Substitutions in a minibinder against a KTSC domain-containing protein

The target is a KTSC domain-containing protein, with this sequence: MEYRDVSSSNIRSIGYDFETSTLEIIFLSGPRYAYYDFPESLWFEFDGAESHGKFFHAHIKGHFREAQVG

The starting design is an 87-residue minibinder: SEKKRKRIYAMGARQVKRLKRMIKKYNLNELYPKLQELQEVLKKLENEKDPGKYKELKDEFFDFFAEILKEVKRRKKEKEEEENLFQ

Structure prediction before any mutation:
């Protein structure tokens, strides 16, 4: 998984695996979460979002099967 | 706005780079012409000032990206099946 750091008060880095359709988020608080069956189109919007924190809460949190993976 | 356009261009460029790495990783040299076409759409998107045409180019970029990615996955599977026949 390739991660990129973002400028956010809550998110340290984000990554996406096109082969498994899995989003991963590393939070500034430490935990790493995986979000499954995450569409490529939504990944593009998230990666290019003005505010990754606002986007996460509006469109990702609670919308996908998730697991803490680190 | 100019900031939004720069953000979208940067995001698009990151996705093209990742697609290129996948094509190289799986030796899918036949897909480089399509990758080049995708890069040309991104270049047009960077310079487009008209909001209507900009939206059309943006939709074209992501639709074309998805098409190429689907082909990468298909060709990867075919190559893996060929390798298994010679094991």
């Amino acid at each position: 998984m390739e991660y990129r750091d973002v400028s956010s008060s809550n998110i340290r880095s984000i990554g996406y695996d096109f082969e498994t359709s899995t989003l991963e988020i590393i939070f500034l608080s430490g935990p790493r979460y995986a979000y499954y069956d995450f569409p490529e189109s939504l990944w593009f919007e998230f990666d290019g979002a003005e505010s990754h924190g606002k986007f996460f809460h509006a469109h990702i949190k609670g919308h996908f099967r998730e697991a803490q993976v680190g | 706005s100019e900031k939004k356009r720069k953000r979208i261009y940067a995001m698009g460029a990151r996705q093209v780079k990742r697609l290129k790495r996948m094509i190289k990783k799986y030796n899918l040299n036949e897909l480089y012409p399509k990758l080049q076409e995708l890069q040309e759409v991104l270049k047009k998107l960077e310079n487009e000032k008209d909001p209507g045409k900009y939206k059309e180019l943006k939709d074209e970029f992501f639709d074309f990206f998805a098409e190429i990615l689907k082909e990468v996955k298909r060709r990867k599977k075919e190559k893996e099946e060929e390798e298994n026949l010679f094991q």

All structures and binding effects described here are computed, not measured.

The starting design serves as the first template. Its first mutant carries A66S in helix 3, where the binder's Ala66 has no steady contact with the target. The variant's predicted binding outperforms the template's. Ser66 forms a hydrogen bond to the target's Glu40, and the binder's Phe65 now touches that glutamate too. The small hydroxyl probably helps by giving the carboxylate a partner while adding little bulk. A66S is carried forward.

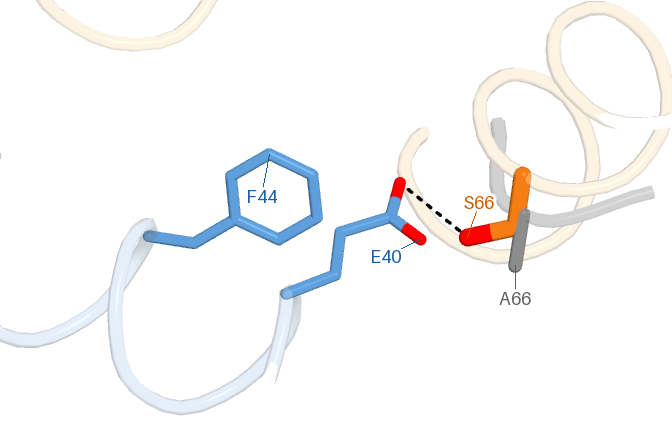
A66S beside target Glu40 and Phe44, with the old side chain in gray, the new one in orange and target residues in blue. The close-ups each come from a single predicted structure, whose polar contacts are dashed; the text counts only contacts that most of the models share.

F65R replaces the neighbouring ring, which lies against the target's Phe18, Glu40 and Phe44. Compared with the template, it produces far looser predicted binding. The mutant cannot be placed reliably on the target. A charged side chain probably suits the two aromatic rings poorly, even with a glutamate nearby. Phe65 stays.

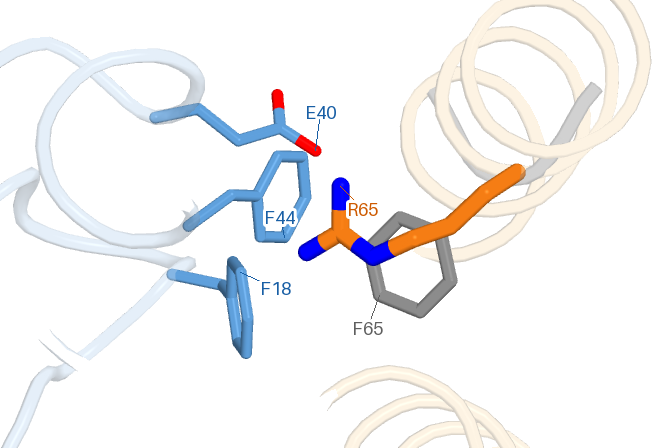
F65R laid onto the template's pose, with target Phe18, Glu40 and Phe44.

M11L, R18V and R21I change helix 1 together. Met11 touches the target's Phe44, Asp47 and Gly48. Both arginines form salt bridges with target Glu2, and Arg18 also contacts target Phe18 and hydrogen-bonds to the backbone of Tyr16. Computed affinity turns out much lower. No dependable complex emerges, so the loss cannot be assigned to any one substitution, and all are dropped.

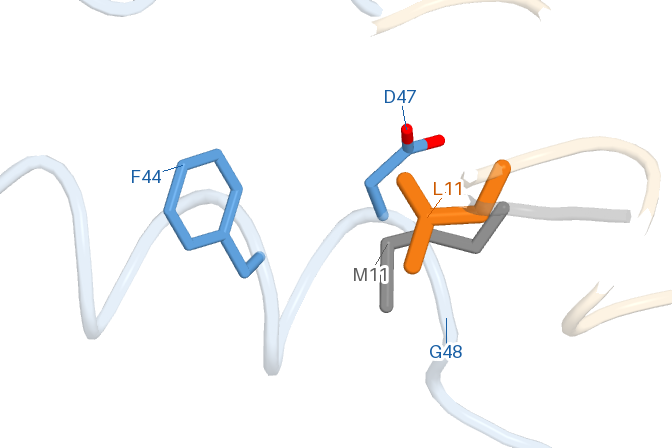
M11L with target Phe44, Asp47 and Gly48.

F62L shrinks a helix 3 side chain that rests on the target's Phe44. It greatly weakens modelled binding. The mutant's position on the target is uncertain, but this template may need the larger ring to cover Phe44. Phe62 is retained.

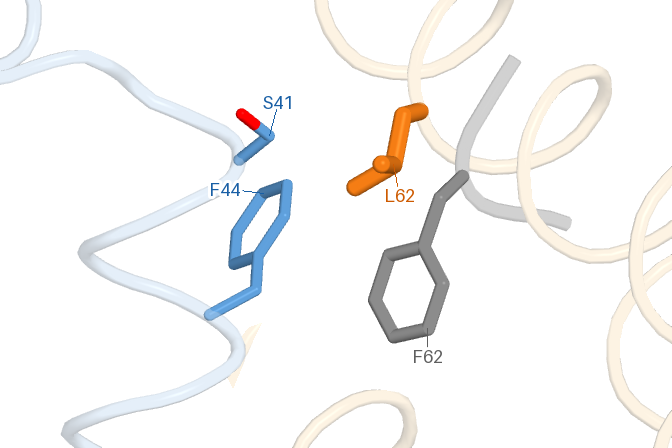
F62L with target Ser41 and Phe44.

R18E reverses the charge of the binder's Arg18, which pairs with target Glu2, bonds to the Tyr16 backbone and touches Phe18. In this mutant, predicted binding is enhanced. Glu18 keeps only the contact with target Phe18, and the binder's Arg21 also loses its salt bridge to Glu2. These contacts do not explain the gain, though they suggest that pairing with Glu2 is dispensable. R18E joins the template.

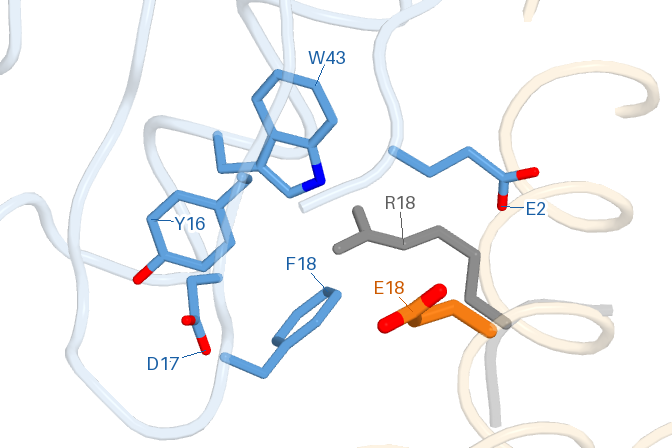
R18E with target Glu2, Tyr16, Asp17, Phe18 and Trp43.

M11S puts a small polar residue in place of the methionine that spans the target's Phe44, Asp47 and Gly48. With it in place, the binder is expected to bind worse. Ser11 hydrogen-bonds to Asp47, and the binder's Gln15 settles against target Trp43, but the methionine's packing is gone. Here the new bond apparently does not repay the lost nonpolar contact, and Met11 stays.

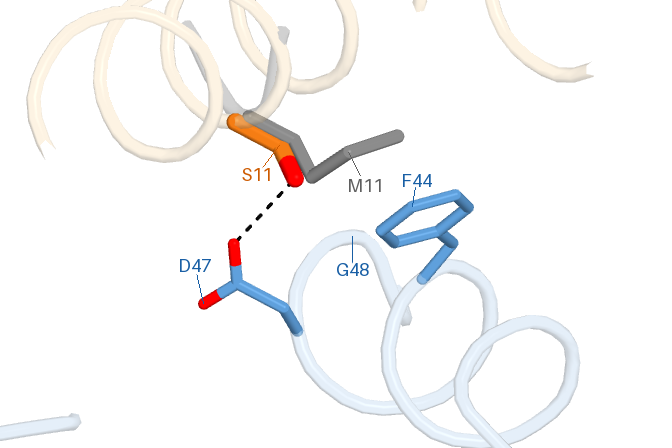
M11S with target Phe44, Asp47 and Gly48.

I8V removes a methyl group from Ile8, a helix 1 residue with no lasting target contact. The variant's predicted binding falls far below the template's. Val8 makes no steady contact either, so the interface offers no explanation. Valine's lower helix propensity might matter in this template, but that is conjecture. The substitution is dropped.

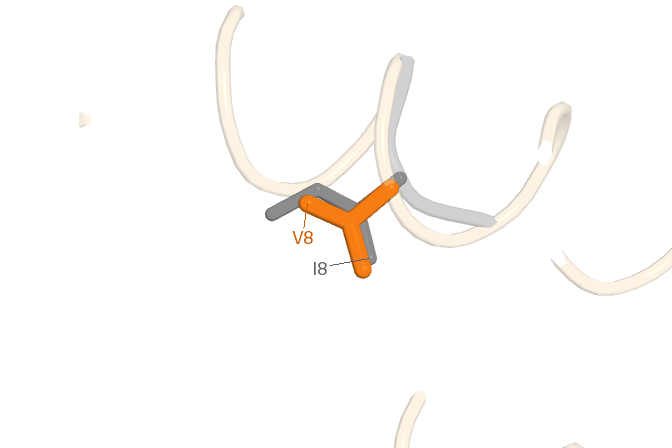
I8V, with no target residue near enough to be drawn.

F62L is tried on the template that now carries Glu18, where Phe62 still lies against the target's Phe44. Compared with that template, it produces much looser modelled binding. Leu62 does reach Phe44, which suggests that in these surroundings a smaller aliphatic contact cannot stand in for the ring. The template is unchanged.

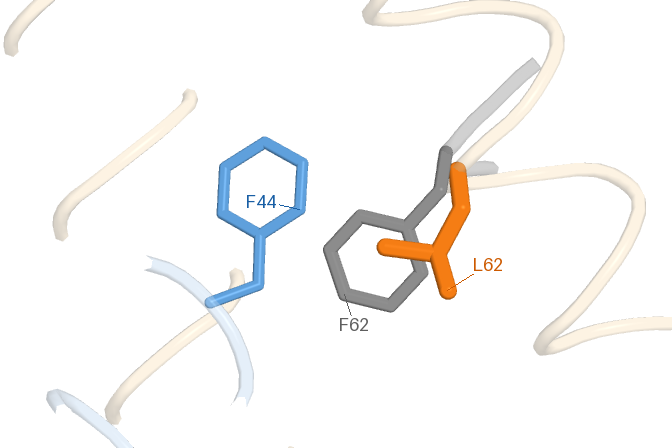
F62L with target Phe44.

F62L, S66R and K73F alter helix 3 together. Phe62 touches target Phe44, Ser66 bonds to target Glu40, and Lys73 bonds to the backbone of target Phe18. Predicted affinity turns out far lower. There is no trustworthy bound structure to inspect. F62L is already costly alone on this template, so the effects of the other two remain unknown. None is kept.

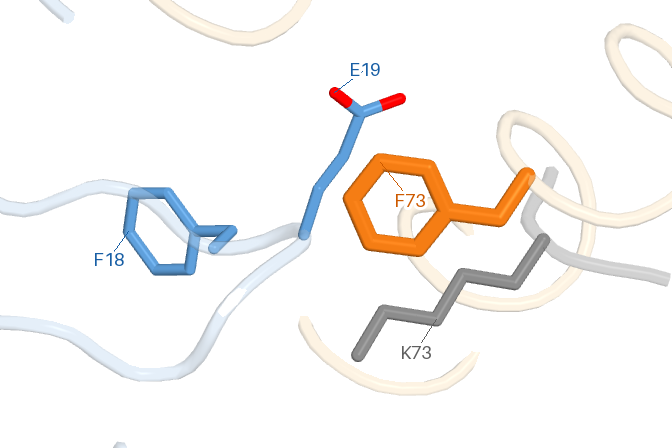
K73F with target Phe18 and Glu19.

R14Q neutralizes a helix 1 arginine that forms a salt bridge with target Asp47 while lying against the like-charged target Arg4. The substitution sharply weakens predicted binding. No reliable placement is found, and the likely lesson is that the salt bridge is worth more than relief from the nearby repulsion. Arg14 stays.

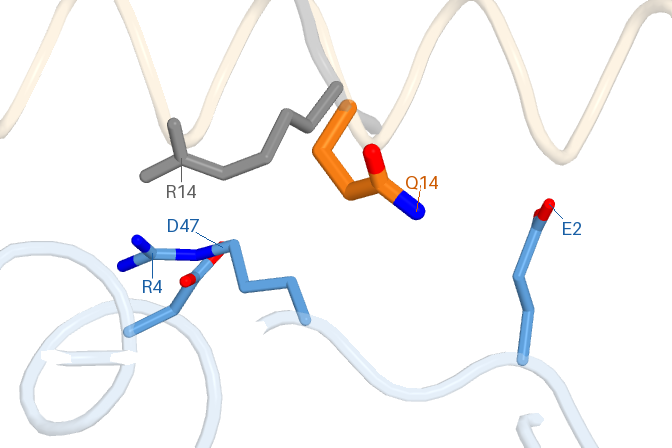
R14Q laid onto the template's pose, with target Glu2, Arg4 and Asp47.

The next mutant combines R7V, Q15W and K73I. Arg7 bonds to the target's Gly48 backbone and touches Glu50. Gln15 bonds to target Trp43 and Asp47 and touches Phe44, while Lys73 bonds to the target's Phe18 backbone. Computed binding is greatly diminished. Trp15 contacts Phe44 and Gly48 and bonds to Asp47, but Val7 has no steady partner and Ile73 only grazes target Glu40 and Ser41. The binder shifts, gaining some helix 3 contacts while its Met11 leaves Phe44 and Asp47 and its Met22 leaves target Glu19. Lost backbone bonds and added bulk could both contribute. The set is dropped.

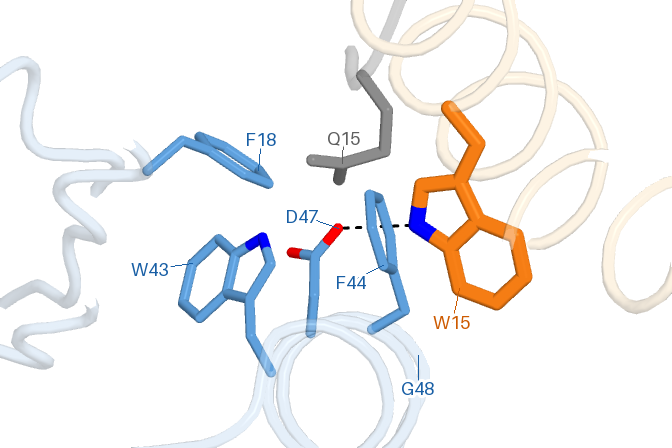
Q15W with target Phe18, Trp43, Phe44, Asp47 and Gly48.

Q15M alone replaces the glutamine that bonds to target Trp43 and Asp47 and touches Phe44. With this substitution, the binder is expected to bind far worse. Met15 still meets Phe44 but makes neither hydrogen bond, and the binder's Arg7 and Met11 both lose hold of target Gly48. Polar contacts seem to be given up with no new packing in return, so Gln15 stays.

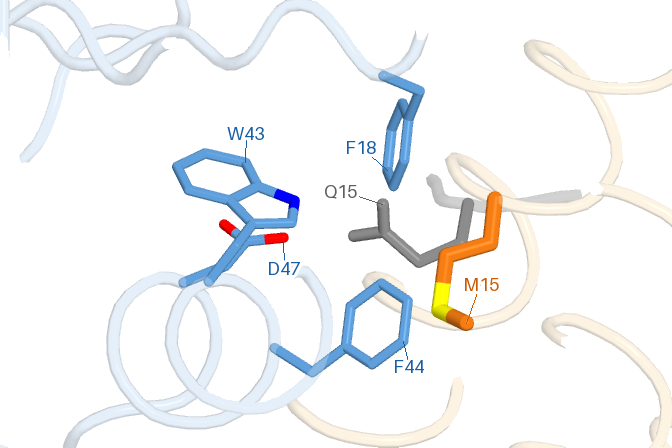
Q15M with target Phe18, Trp43, Phe44 and Asp47.

M11S, G12A and Q15M come together in helix 1. Met11 covers target Phe44, Asp47 and Gly48, Gly12 has no steady contact, and Gln15 engages target Trp43, Phe44 and Asp47. This variant outperforms the template in predicted binding. Ser11 bonds to Asp47 and touches Phe44, Ala12 meets Phe44, and Met15 reaches both Phe44 and target Phe18. The binder's Ile8, Lys58 and Phe61 also close in on Phe44, while its Phe65 leaves that ring.

M11S and Q15M each lose alone, so their value depends on their neighbours. A smaller residue at binder position 11 may let Phe44 settle between the helices, with alanine adding nonpolar surface and steadying the helix. G12A is not tested alone, so the credit belongs to the set, which is carried forward whole.

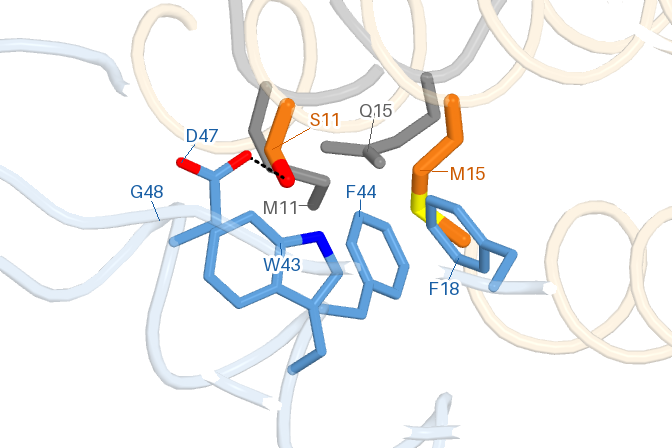
M11S and Q15M with target Phe18, Trp43, Phe44, Asp47 and Gly48.

S11H, K25H and Y26R follow, also in helix 1. Ser11 contacts target Phe44 and Asp47, Lys25 has no steady partner, and Tyr26 lies against target Glu19 and bonds to it. Compared with the template, the set produces far looser predicted binding. The binder moves: His11 bonds to the target backbone at Phe44 and Gly48, His25 bonds to Glu19, and Arg26 pairs with target Glu40. Meanwhile, the binder's Ile8 and Ala12 come away from Phe44. The new polar contacts apparently cannot make up for the disturbed packing, and none of these substitutions is kept.

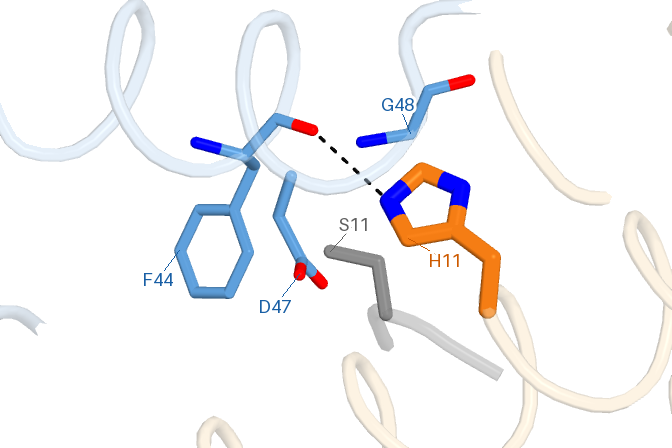
S11H with target Phe44, Asp47 and Gly48.

A12S, K73L and K76V change both helices at the interface. Ala12 touches target Phe44, Lys73 bonds to the target's Phe18 backbone and touches Glu19, and Lys76 forms a salt bridge with that glutamate. Modelled affinity turns out much lower. The bound arrangement is unresolved. A hydroxyl beside Phe44 and the removal of positive charge near Glu19 are both plausible causes, but they cannot be separated. The template stands.

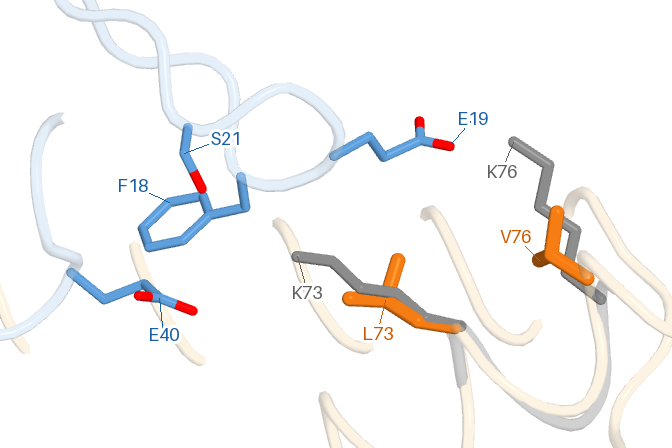
K73L and K76V laid onto the template's pose, with target Phe18, Glu19, Ser21 and Glu40.

I8V is tried again, now that the binder's Ile8 touches target Phe44. It leaves predicted binding about unchanged. Val8 keeps that contact, and the binder's Lys58 gains a salt bridge with target Glu45. The remodelled packing around Phe44 may tolerate a missing methyl group better than the earlier arrangement does. With no clear gain, Ile8 stays.

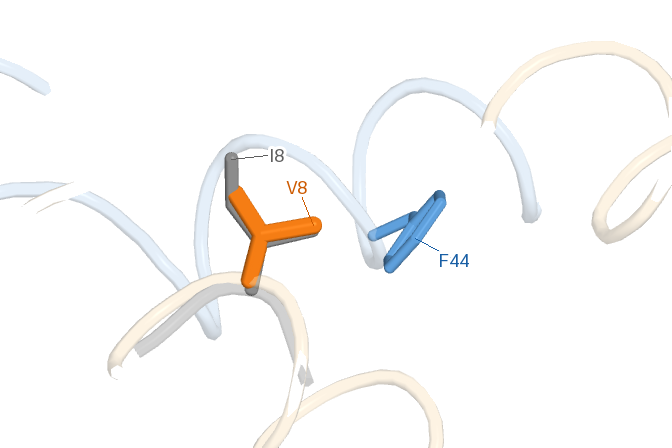
I8V with target Phe44.

F62L is applied to the current template, where Phe62 contacts the target's Glu40, Ser41 and Phe44. In this mutant, predicted binding is enhanced. Leu62 keeps Ser41 and Phe44 and gives up Glu40. With the binder's Ile8, Ala12, Lys58 and Phe61 now helping to cover Phe44, a large ring at position 62 may no longer be needed, and leucine may fit the remaining space better. That would also explain its heavy cost on earlier templates. F62L is kept.

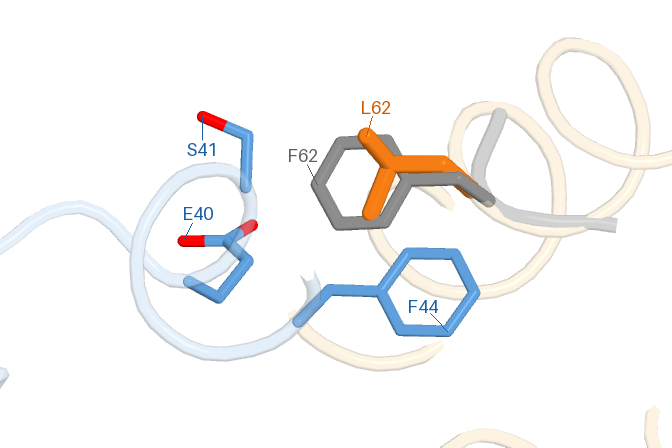
F62L with target Glu40, Ser41 and Phe44.

The best design carries M11S, G12A, Q15M, R18E, F62L and A66S. It is predicted to bind far better than the starting design, and its interface is modelled with confidence.

Its sequence is: SEKKRKRIYASAARMVKELKRMIKKYNLNELYPKLQELQEVLKKLENEKDPGKYKELKDEFLDFFSEILKEVKRRKKEKEEEENLFQ

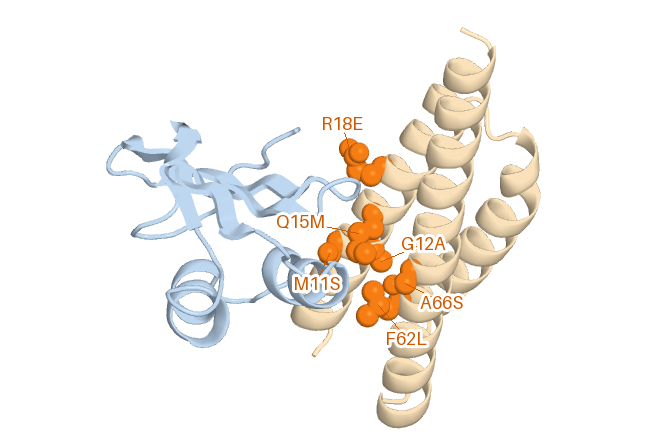
The final complex, with the target in pale blue, the binder in pale orange and the side chains that differ from the start as orange spheres.

The predictions favor a binder that covers the target's Phe44 and Phe18 with closely fitted, mostly nonpolar side chains from helices 1 and 3. Binder Ile8, Ser11, Ala12, Met15, Lys58, Phe61 and Leu62 surround Phe44, while binder Met15, Glu18, Met22, Phe65 and Leu69 cover Phe18. Small residues at positions 11 and 12 are favored as a set with methionine at 15. Only with that set in place is leucine preferred at 62 and valine tolerated at 8, so a rejected substitution deserves another look once nearby packing changes.

Around this core, the predictions favor polar partners for the target's acidic side chains and exposed backbone. Binder Arg14 and Ser11 serve target Asp47, Ser66 serves target Glu40, and Tyr26 and Lys76 serve target Glu19, while Arg7 and Lys73 donate hydrogen bonds to the target backbone. Glutamate is preferred to arginine at binder position 18, for reasons the contacts leave open. The predictions argue against putting arginine at 65 or neutralizing Arg14. More tentatively, since the evidence comes from combined substitutions, they also argue against nonpolar replacements at 7, 73 and 76, and against gaining polar contacts at the expense of the packing around target Phe44.